Designing a minibinder against a bacterial carrier domain

The target is a bacterial carrier domain-containing protein, and the sequence here may be just one domain of it. The binding site spans helices and the loops beside them, mixing hydrophobic, polar and charged side chains.

Target sequence: MTANNSDNPVVDVKEKVRAFVLEYAAGKGLTEVKDDEPLLTTNIIDSLGSFRMIAFLEETFPLTIEDTDMVPENFQTLNDIESFVAGKLGKASDVAEQTPQPAPATAS

Starting minibinder, 63 residues: SSAVKAFIRRLMRLGFPEELKRIIEAAEAGDDDKMAELLADFDPPTRRVVERFVKAYVAAKRQ

The two are predicted to dock like this:
């Protein structure tokens, strides 16, 4: 039974990041990237790309990347980035989901 | 912080470091006009990220 739906942001994280990496590296001829492929040491994501990826993550997910998060272990592979994002979002998955809330102007 | 120093140092070793090096040098010099010039081609969210972490890196070096 697929009780979980595909709309869960944590489930989509790796695929959203994969799409970013492929789009960023399209000029290098990259058409696929493995989950455990090193992004930085292979230069798939260079110095500039690292900052663009951080901005992409902050715009795409409800998270803020702190100075203390800036360790190489968090961003070496798609798996690492997924784990990092999931950790940031994990505390929010129980509470921060959109719940219906009454629009005060229209209810009254 | 020491984490942001290690991360930027790794990027300078692994990527195409010349653009990042110029940005860091401008920040070390306090040259806001050069910073703005170097970041002009960046979209605003990316520009803010670069400024944030480069300035943190420079501050950590001067500690």
């Amino acid at each position: 039974m697929t009780a979980n739906n595909s709309d869960n942001p944590v489930v989509d994280v790796k695929e959203k990041v994969r799409a970013f990496v492929l789009e960023y590296a399209a000029g290098k001829g990259l058409t696929e990237v493995k989950d455990d492929e090193p992004l930085l040491t292979t230069n798939i994501i260079d110095s500039l790309g690292s900052f663009r990826m951080i901005a992409f993550l902050e715009e795409t997910f409800p998270l803020t990347i702190e100075d203390t998060d800036m360790v190489p272990e968090n961003f070496q592979t798609l798996n690492d980035i997924e784990s990092f994002v999931a950790g940031k979002l994990g505390k929010a998955s129980d509470v921060a989901e959109q719940t219906p809330q009454p629009a005060p102007a229209t209810a009254s | 912080s020491s984490a942001v120093k290690a991360f930027i140092r790794r990027l300078m070793r692994l990527g195409f470091p010349e653009e990042l090096k110029r940005i860091i040098e401008a920040a070390e010099a306090g040259d806001d006009d050069k910073m703005a010039e170097l970041l002009a081609d960046f979209d605003p969210p990316t520009r803010r990220v670069v400024e944030r972490f480069v300035k943190a890196y420079v501050a950590a070096k001067r500690q």

Every structure and every verdict on binding below comes from computation, with no experimental measurement behind it. Each mutant changes residues of the binder, and is built on and compared with the best design so far, the incumbent.

1. Q: Would a mutant with leucine in place of Val4 and threonine in place of Phe16 bind better or worse than the starting design? A: Better, by prediction, and it becomes the incumbent. In helix 1, the longer Leu4 rests against target Asp67 and Met70, which valine only grazes, and binder Phe7 gains contact with target Val71 and Pro72. Loop position 16 only brushes target Ser47 either way. Fuller packing along helix 1 may explain the gain, though neither mutation is tested alone.

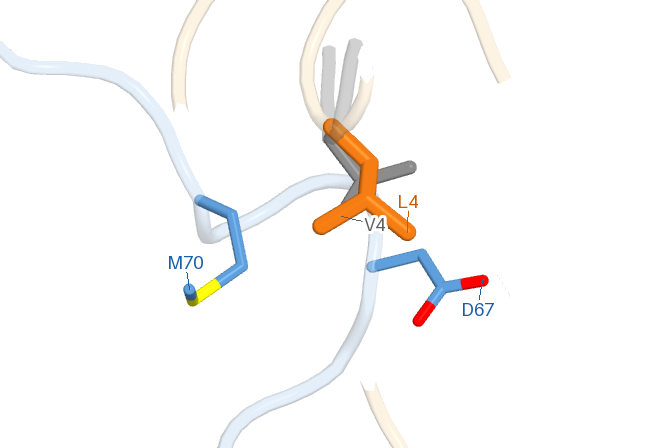
Leucine in place of Val4 beside target Asp67 and Met70, with the old side chain gray, the new one orange and target residues blue. Dashes in these pictures mark polar contacts in a single prediction; only those that persist from model to model count as bonds in the text.

2. Q: Is proline in place of Gly15, with glycine in place of Pro17, a favourable change? A: No, it is predicted to be highly unfavourable, and the incumbent stays. Before the change, loop residue Gly15 grazes target Asn43, and Pro17 in helix 2 has no lasting contact. The mutant cannot be placed reliably, so there are no new contacts to read. Proline may deny the loop a shape that glycine allows.

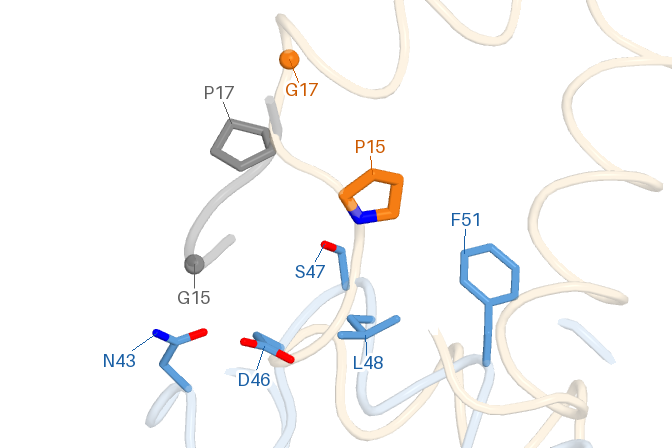
Proline in place of Gly15 and glycine in place of Pro17, overlaid on the earlier design's pose near target Asn43, Asp46, Ser47, Leu48 and Phe51.

3. Q: If glycine in place of Pro17 and valine in place of Ile23 were adopted, would they be worth keeping? A: Yes, predicted binding improves, and both carry forward. These helix 2 positions do little directly: Gly17 just reaches target Ser47, and position 23 still has no steady partner. However, the backbones of binder Leu11 and Gly15 gain hydrogen bonds to target Ser47. Removing the rigid proline may let the neighbouring loop settle, which also casts suspicion on Pro15 in the previous mutant.

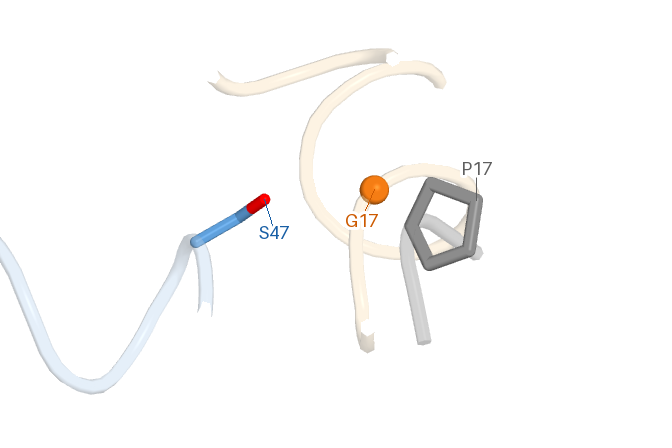
Glycine in place of Pro17, beside target Ser47.

4. Q: What should histidine in place of Arg10 and leucine in place of Ala56 do to binding strength, if anything? A: Probably nothing; the prediction is about level, and the incumbent stays. In helix 1, position 10 trades packing against target Pro72 for glancing contact with Leu40 and Thr41. In helix 4, position 56 only skims target Asp67, even with the larger side chain.

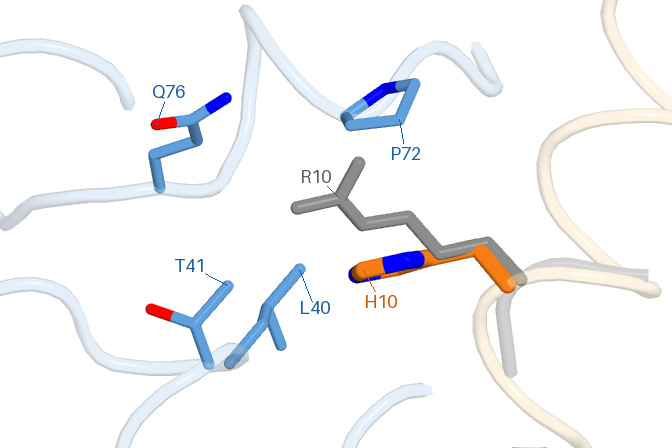
Histidine in place of Arg10, with target Leu40, Thr41, Pro72 and Gln76.

5. Q: Would a mutant with glutamate in place of Phe42, proline in place of Asp43 and alanine in place of Pro45 bind better or worse? A: Better than the incumbent, as modelled, so it takes over. Loop position 42 exchanges hydrophobic contact with target Leu48 for a salt bridge to target Arg52. Position 43 still grazes that arginine, and position 45 in helix 4 still meets target Glu59. The new charge pair is the likeliest contributor, and the gain comes despite some lost hydrogen bonding to target Ser47.

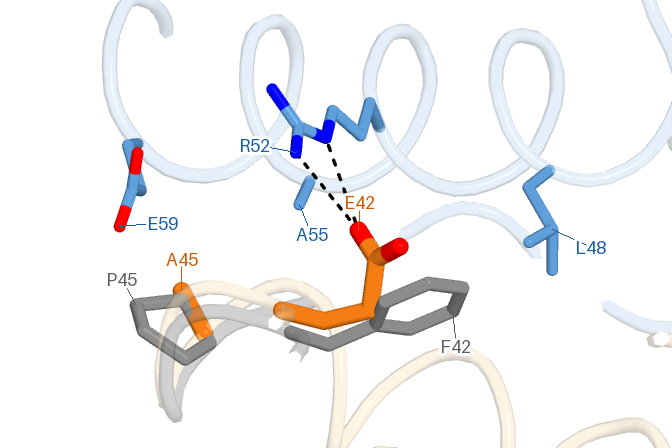
Glutamate in place of Phe42 and alanine in place of Pro45, with target Leu48, Arg52, Ala55 and Glu59.

6. Q: Is phenylalanine in place of Leu4, with arginine in place of Ala59, a favourable change? A: Yes, it is computed to be favourable, and this is the new incumbent. Phe4 covers target Asp67 and Met70 as leucine does, while binder Arg59 in helix 4 finds no steady partner. Binder Phe53 gains packing against target Asp67, although binder Ile8 and Arg10 lose some of theirs. A broad aromatic ring may suit the methionine better, but the contacts do not settle it.

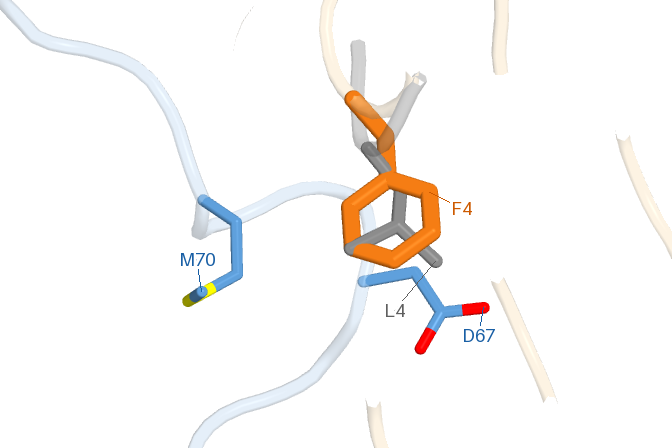
Phenylalanine in place of Leu4, beside target Asp67 and Met70.

7. Q: Would histidine in place of Leu14, valine in place of Ala45 and isoleucine in place of Phe53 be worth keeping? A: No, predicted binding declines. Loop position 14 leaves target Asp46 to hydrogen bond with the backbone of target Leu40, and Val45 adds contact with target Ala55. In helix 4, however, Ile53 keeps target Phe51 and Met70 while losing Ile65, Glu66 and Asp67. Giving up the ring's reach plausibly outweighs the additions.

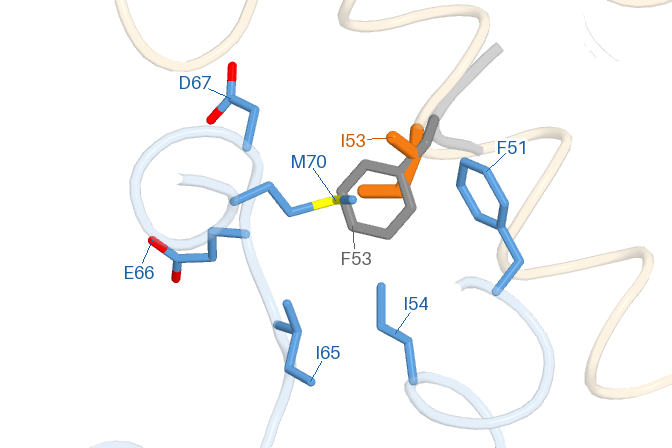
Isoleucine in place of Phe53, with target Phe51, Ile54, Ile65, Glu66, Asp67 and Met70.

8. Q: What would you expect asparagine in place of Leu11 and glutamine in place of Glu42 to do to binding? A: Probably weaken it, according to the prediction. Leu11 in helix 1 lies against target Ser50 and Phe51; asparagine hydrogen bonds to target Ser47 and Ser50 but leaves the aromatic ring. Neutral Gln42 loses the salt bridge to target Arg52. Either loss could be responsible.

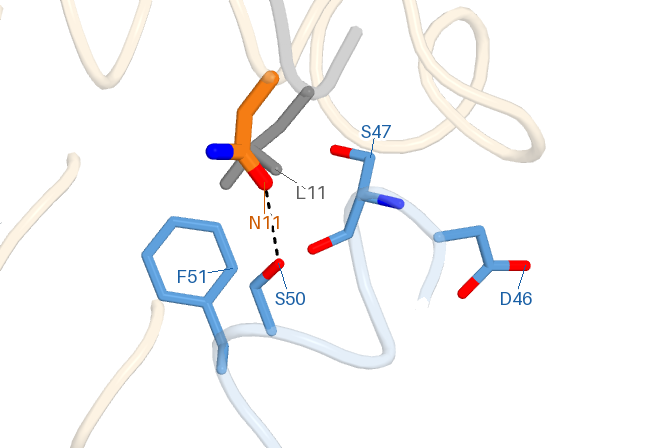
Asparagine in place of Leu11, with target Asp46, Ser47, Ser50 and Phe51.

9. Q: Would a mutant with leucine in place of Phe4 and glutamine in place of Leu14 bind better or worse? A: Worse than the incumbent, by prediction. Leu4 retains target Asp67 and Met70, while Gln14 gives up packing against target Asp46 for faint contacts nearby. This fits a preference for phenylalanine at position 4, but the looser loop contact could also account for it.

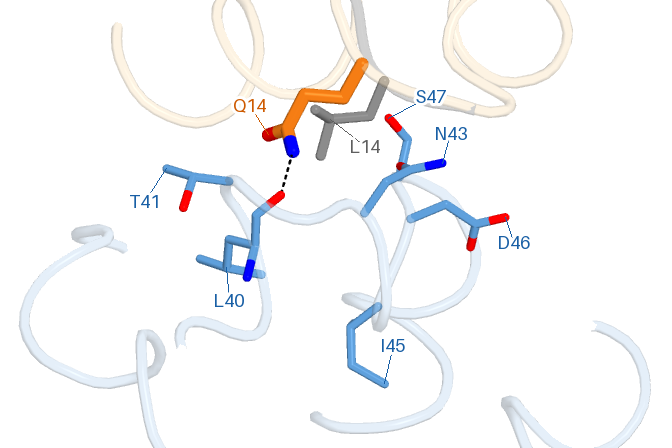
Glutamine in place of Leu14, with target Leu40, Thr41, Asn43, Asp46 and Ser47.

10. Q: Could asparagine in place of Arg10, with isoleucine in place of Thr16, be a favourable change? A: No, it is modelled as strongly unfavourable. In the incumbent, Thr16 nestles against target Asp46 and Leu48 and hydrogen bonds to the backbone of target Ser47 and Leu48. Isoleucine, similarly branched but lacking a hydroxyl, holds none of this, and binder Gly15 loses its backbone bond to target Ser47. Position 10 sheds only light contacts, so the loop is the likelier cause.

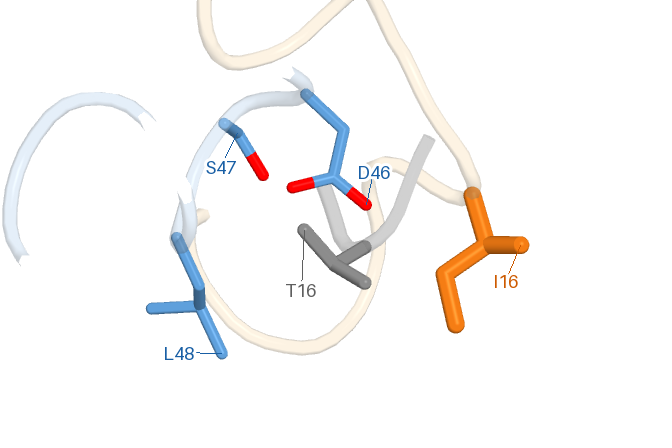
Isoleucine in place of Thr16, with target Asp46, Ser47 and Leu48.

11. Q: If tyrosine in place of Gly17, lysine in place of Arg52 and isoleucine in place of Phe53 were adopted, would they be worth keeping? A: No, predicted binding declines sharply. In helix 4, Lys52 preserves arginine's salt bridge to target Glu58 and hydrogen bond to the backbone of target Ile65. Tyr17 meets target Leu48, but binder Thr16 loses that packing and Gly15 its backbone bond to target Ser47. Ile53 again falls short of target Ile65 through Asp67. A disturbed loop and a missing ring probably add up.

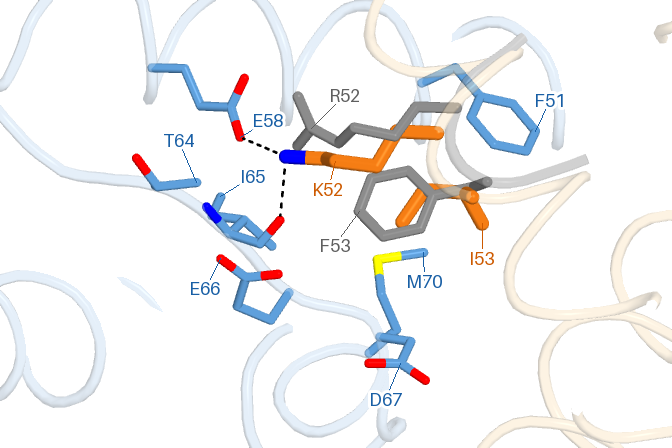
Isoleucine in place of Phe53 and lysine in place of Arg52, with target Phe51, Glu58, Ile65, Asp67 and Met70.

12. Q: What should tyrosine in place of Phe4 and asparagine in place of Leu11 do to binding strength? A: Probably weaken it greatly, the calculation says. Tyr4 keeps target Met70 but loses Asp67, and Asn11 leaves target Ser50 and Phe51 for Ser47. Binder Gly15 also loses its hydrogen bonds to target Asn43 and Ser47. Once more, a polar residue at position 11 looks a poor match for the target's aromatic surface, though tyrosine may share the blame.

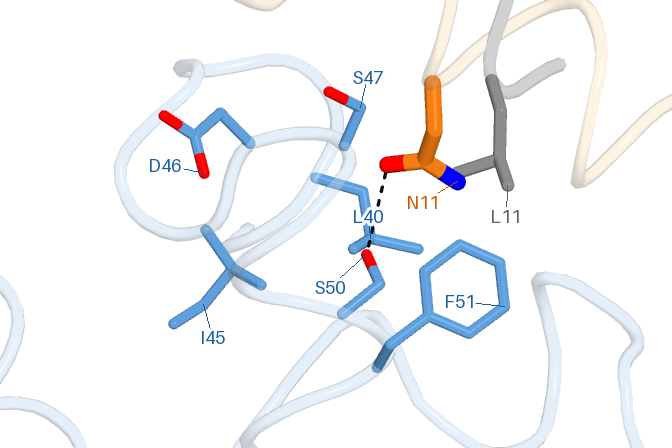
Asparagine in place of Leu11, with target Leu40, Ile45, Asp46, Ser47, Ser50 and Phe51.

13. Q: Would a mutant with tyrosine in place of Phe7 and threonine in place of Gly17 bind better or worse? A: Far worse than the incumbent, as predicted. Phe7 in helix 1 sits among target Leu40, Met70, Val71, Pro72 and Phe75; tyrosine loses Leu40 and Phe75, perhaps because its hydroxyl is unwelcome in this greasy patch. Thr17 makes no lasting contact, and the hydrogen bonds from binder Gly15 disappear again, so both mutations are suspects.

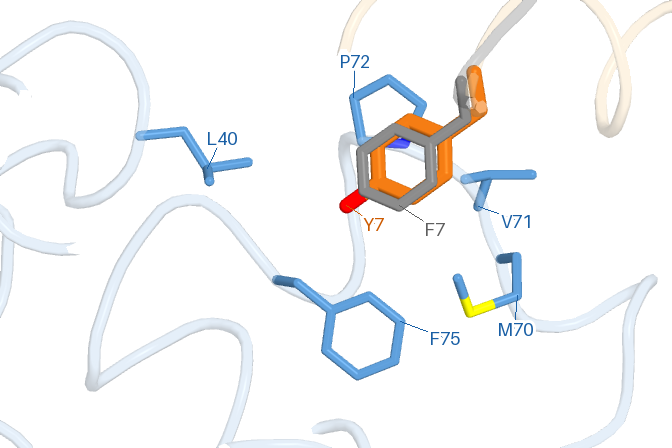
Tyrosine in place of Phe7, with target Leu40, Met70, Val71, Pro72 and Phe75.

14. Q: Are valine in place of Phe7, asparagine in place of Leu11 and tyrosine in place of Arg52 favourable together? A: No, they are predicted to be very unfavourable. No trustworthy bound arrangement emerges, leaving only the old contacts as clues. The mutations shrink the side chain in the patch around target Phe75, put a polar group by target Phe51 and remove the charge paired with target Glu58. Any of these could matter.

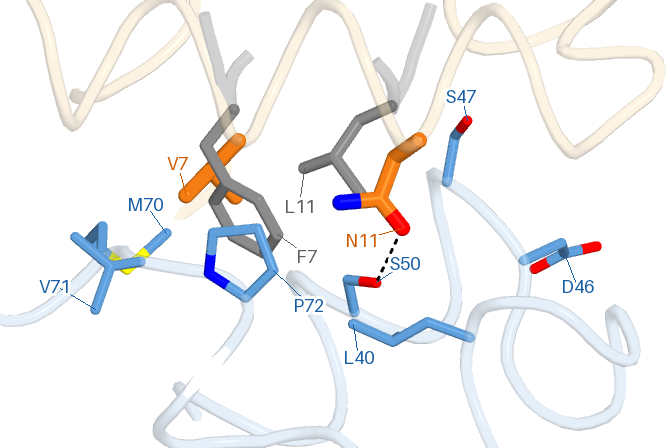
Valine in place of Phe7 and asparagine in place of Leu11, with target Leu40, Ser47, Ser50, Met70, Val71 and Pro72.

15. Q: Would alanine in place of Ile8 and histidine in place of Phe53 be worth adopting? A: No, modelled binding falls steeply, and the mutant's placement is uncertain. Ile8 in helix 1 only skims target Phe51 and Met70, whereas Phe53 presses against both. The smaller, more polar histidine may serve that surface poorly, though trimming Ile8 could also loosen the binder's own fold.

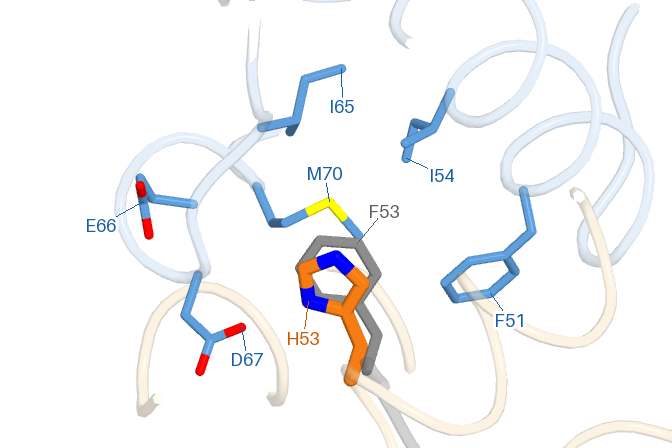
Histidine in place of Phe53, with target Phe51, Ile54, Ile65, Glu66, Asp67 and Met70.

16. Q: What would you expect threonine in place of Ala3 and tryptophan in place of Arg52 to do to binding? A: Probably weaken it severely; the prediction yields no dependable complex. Ala3 in helix 1 has only marginal contact with target Met70 and Val71. Bulky, uncharged tryptophan cannot reproduce binder Arg52's salt bridge to target Glu58, making it the more plausible cause.

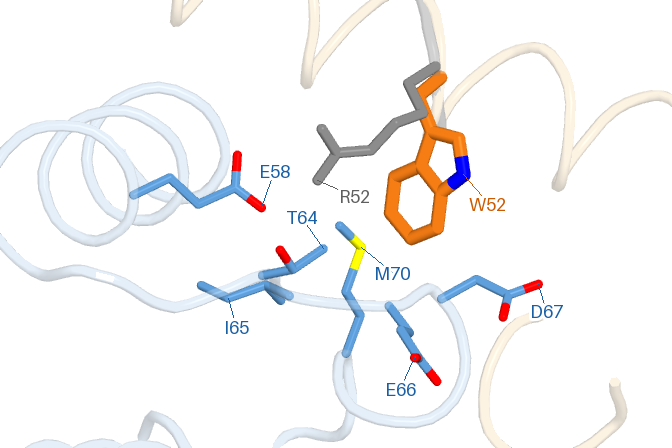
Tryptophan in place of binder Arg52, with target Glu58, Thr64, Ile65, Glu66, Asp67 and Met70.

17. Q: Would a mutant with histidine in place of Phe4 and leucine in place of Phe7 bind better or worse? A: Far worse than the incumbent, as computed, with no convincing fit to the target. The original phenylalanines sit about a helical turn apart and share target Met70. Replacing both presumably removes too much hydrophobic surface, although their separate roles remain unresolved.

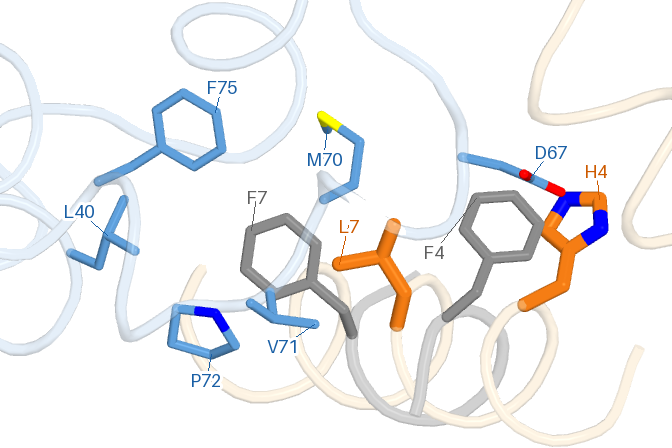
Histidine in place of Phe4 and leucine in place of Phe7, with target Leu40, Asp67, Met70, Val71, Pro72 and Phe75.

18. Q: Is aspartate in place of Glu42, with threonine in place of Arg52, a favourable change? A: No, it is predicted to be markedly unfavourable. Asp42 still forms the salt bridge to target Arg52. The short binder Thr52, however, reaches neither target Glu58 nor the backbone of target Ile65, and binder Phe7, Leu14 and Gly15 also lose contacts. This points toward position 52, without clearing the shorter acid.

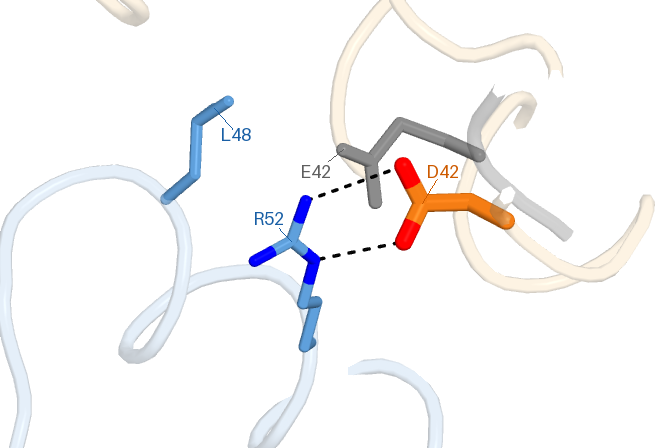
Aspartate in place of Glu42, with target Leu48 and Arg52.

19. Q: If tyrosine in place of Arg10 and asparagine in place of Thr16 were adopted, would they be worth keeping? A: Not especially; predicted binding barely changes, and the incumbent stays. Tyr10 leans on target Leu40, whereas arginine only grazes target Thr41 and Pro72. Asn16 replaces threonine's packing and bonds to the target backbone with a hydrogen bond to target Asp46. Another small polar residue may serve here, or tyrosine may be offsetting a loss.

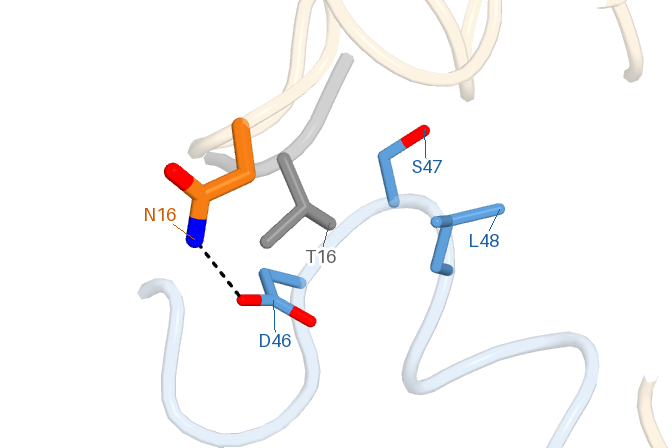
Asparagine in place of Thr16, with target Asp46, Ser47 and Leu48.

The best design overall is mutant 6, predicted to bind far better than the start and with a confidently modelled interface. Its accumulated mutations give it Phe4, Thr16, Gly17, Val23, Glu42, Pro43, Ala45 and Arg59.

Final sequence: SSAFKAFIRRLMRLGTGEELKRVIEAAEAGDDDKMAELLADEPPATRRVVERFVKAYVRAKRQ

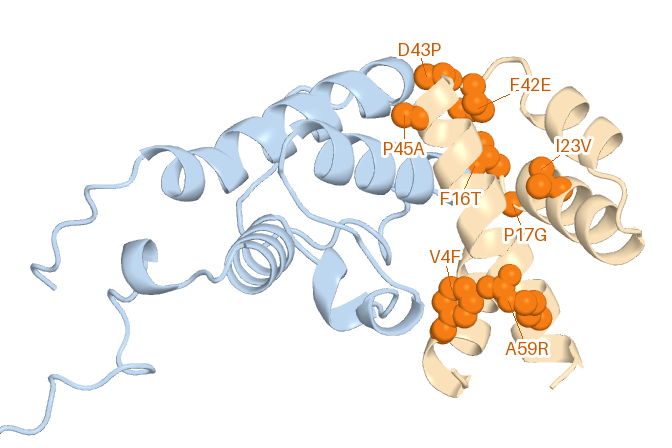
The whole final complex, with the target pale blue, the binder pale orange and side chains that differ from the start as orange spheres.

So what does this target want? The mutations all come in groups, so preferences at single positions are inferences. The predictions favour a hydrophobic face built from helices 1 and 4: binder Phe4 over target Met70, Phe7 in the patch around target Pro72 and Phe75, and Phe53 stretching from target Phe51 to Asp67. Binder Leu11, Leu20, Thr46, Val49 and Val50 complete the cover around target Phe51.

Around that face, they favour complementary charges, with an acid at binder position 42 for target Arg52 and a long basic side chain at binder position 52 for target Glu58. They also favour a loop that can hydrogen bond around target Ser47, with leucine at binder position 14, glycines at 15 and 17, and a small polar residue at 16. Positions 10 and 56 appear more forgiving.

The predictions argue against shrinking the binder's interface phenylalanines or making them more polar, putting asparagine at position 11, stiffening or crowding the loop, and neutralising either salt bridge. In these mutants, new hydrogen bonds do not make up for changes that strip packing from the hydrophobic face.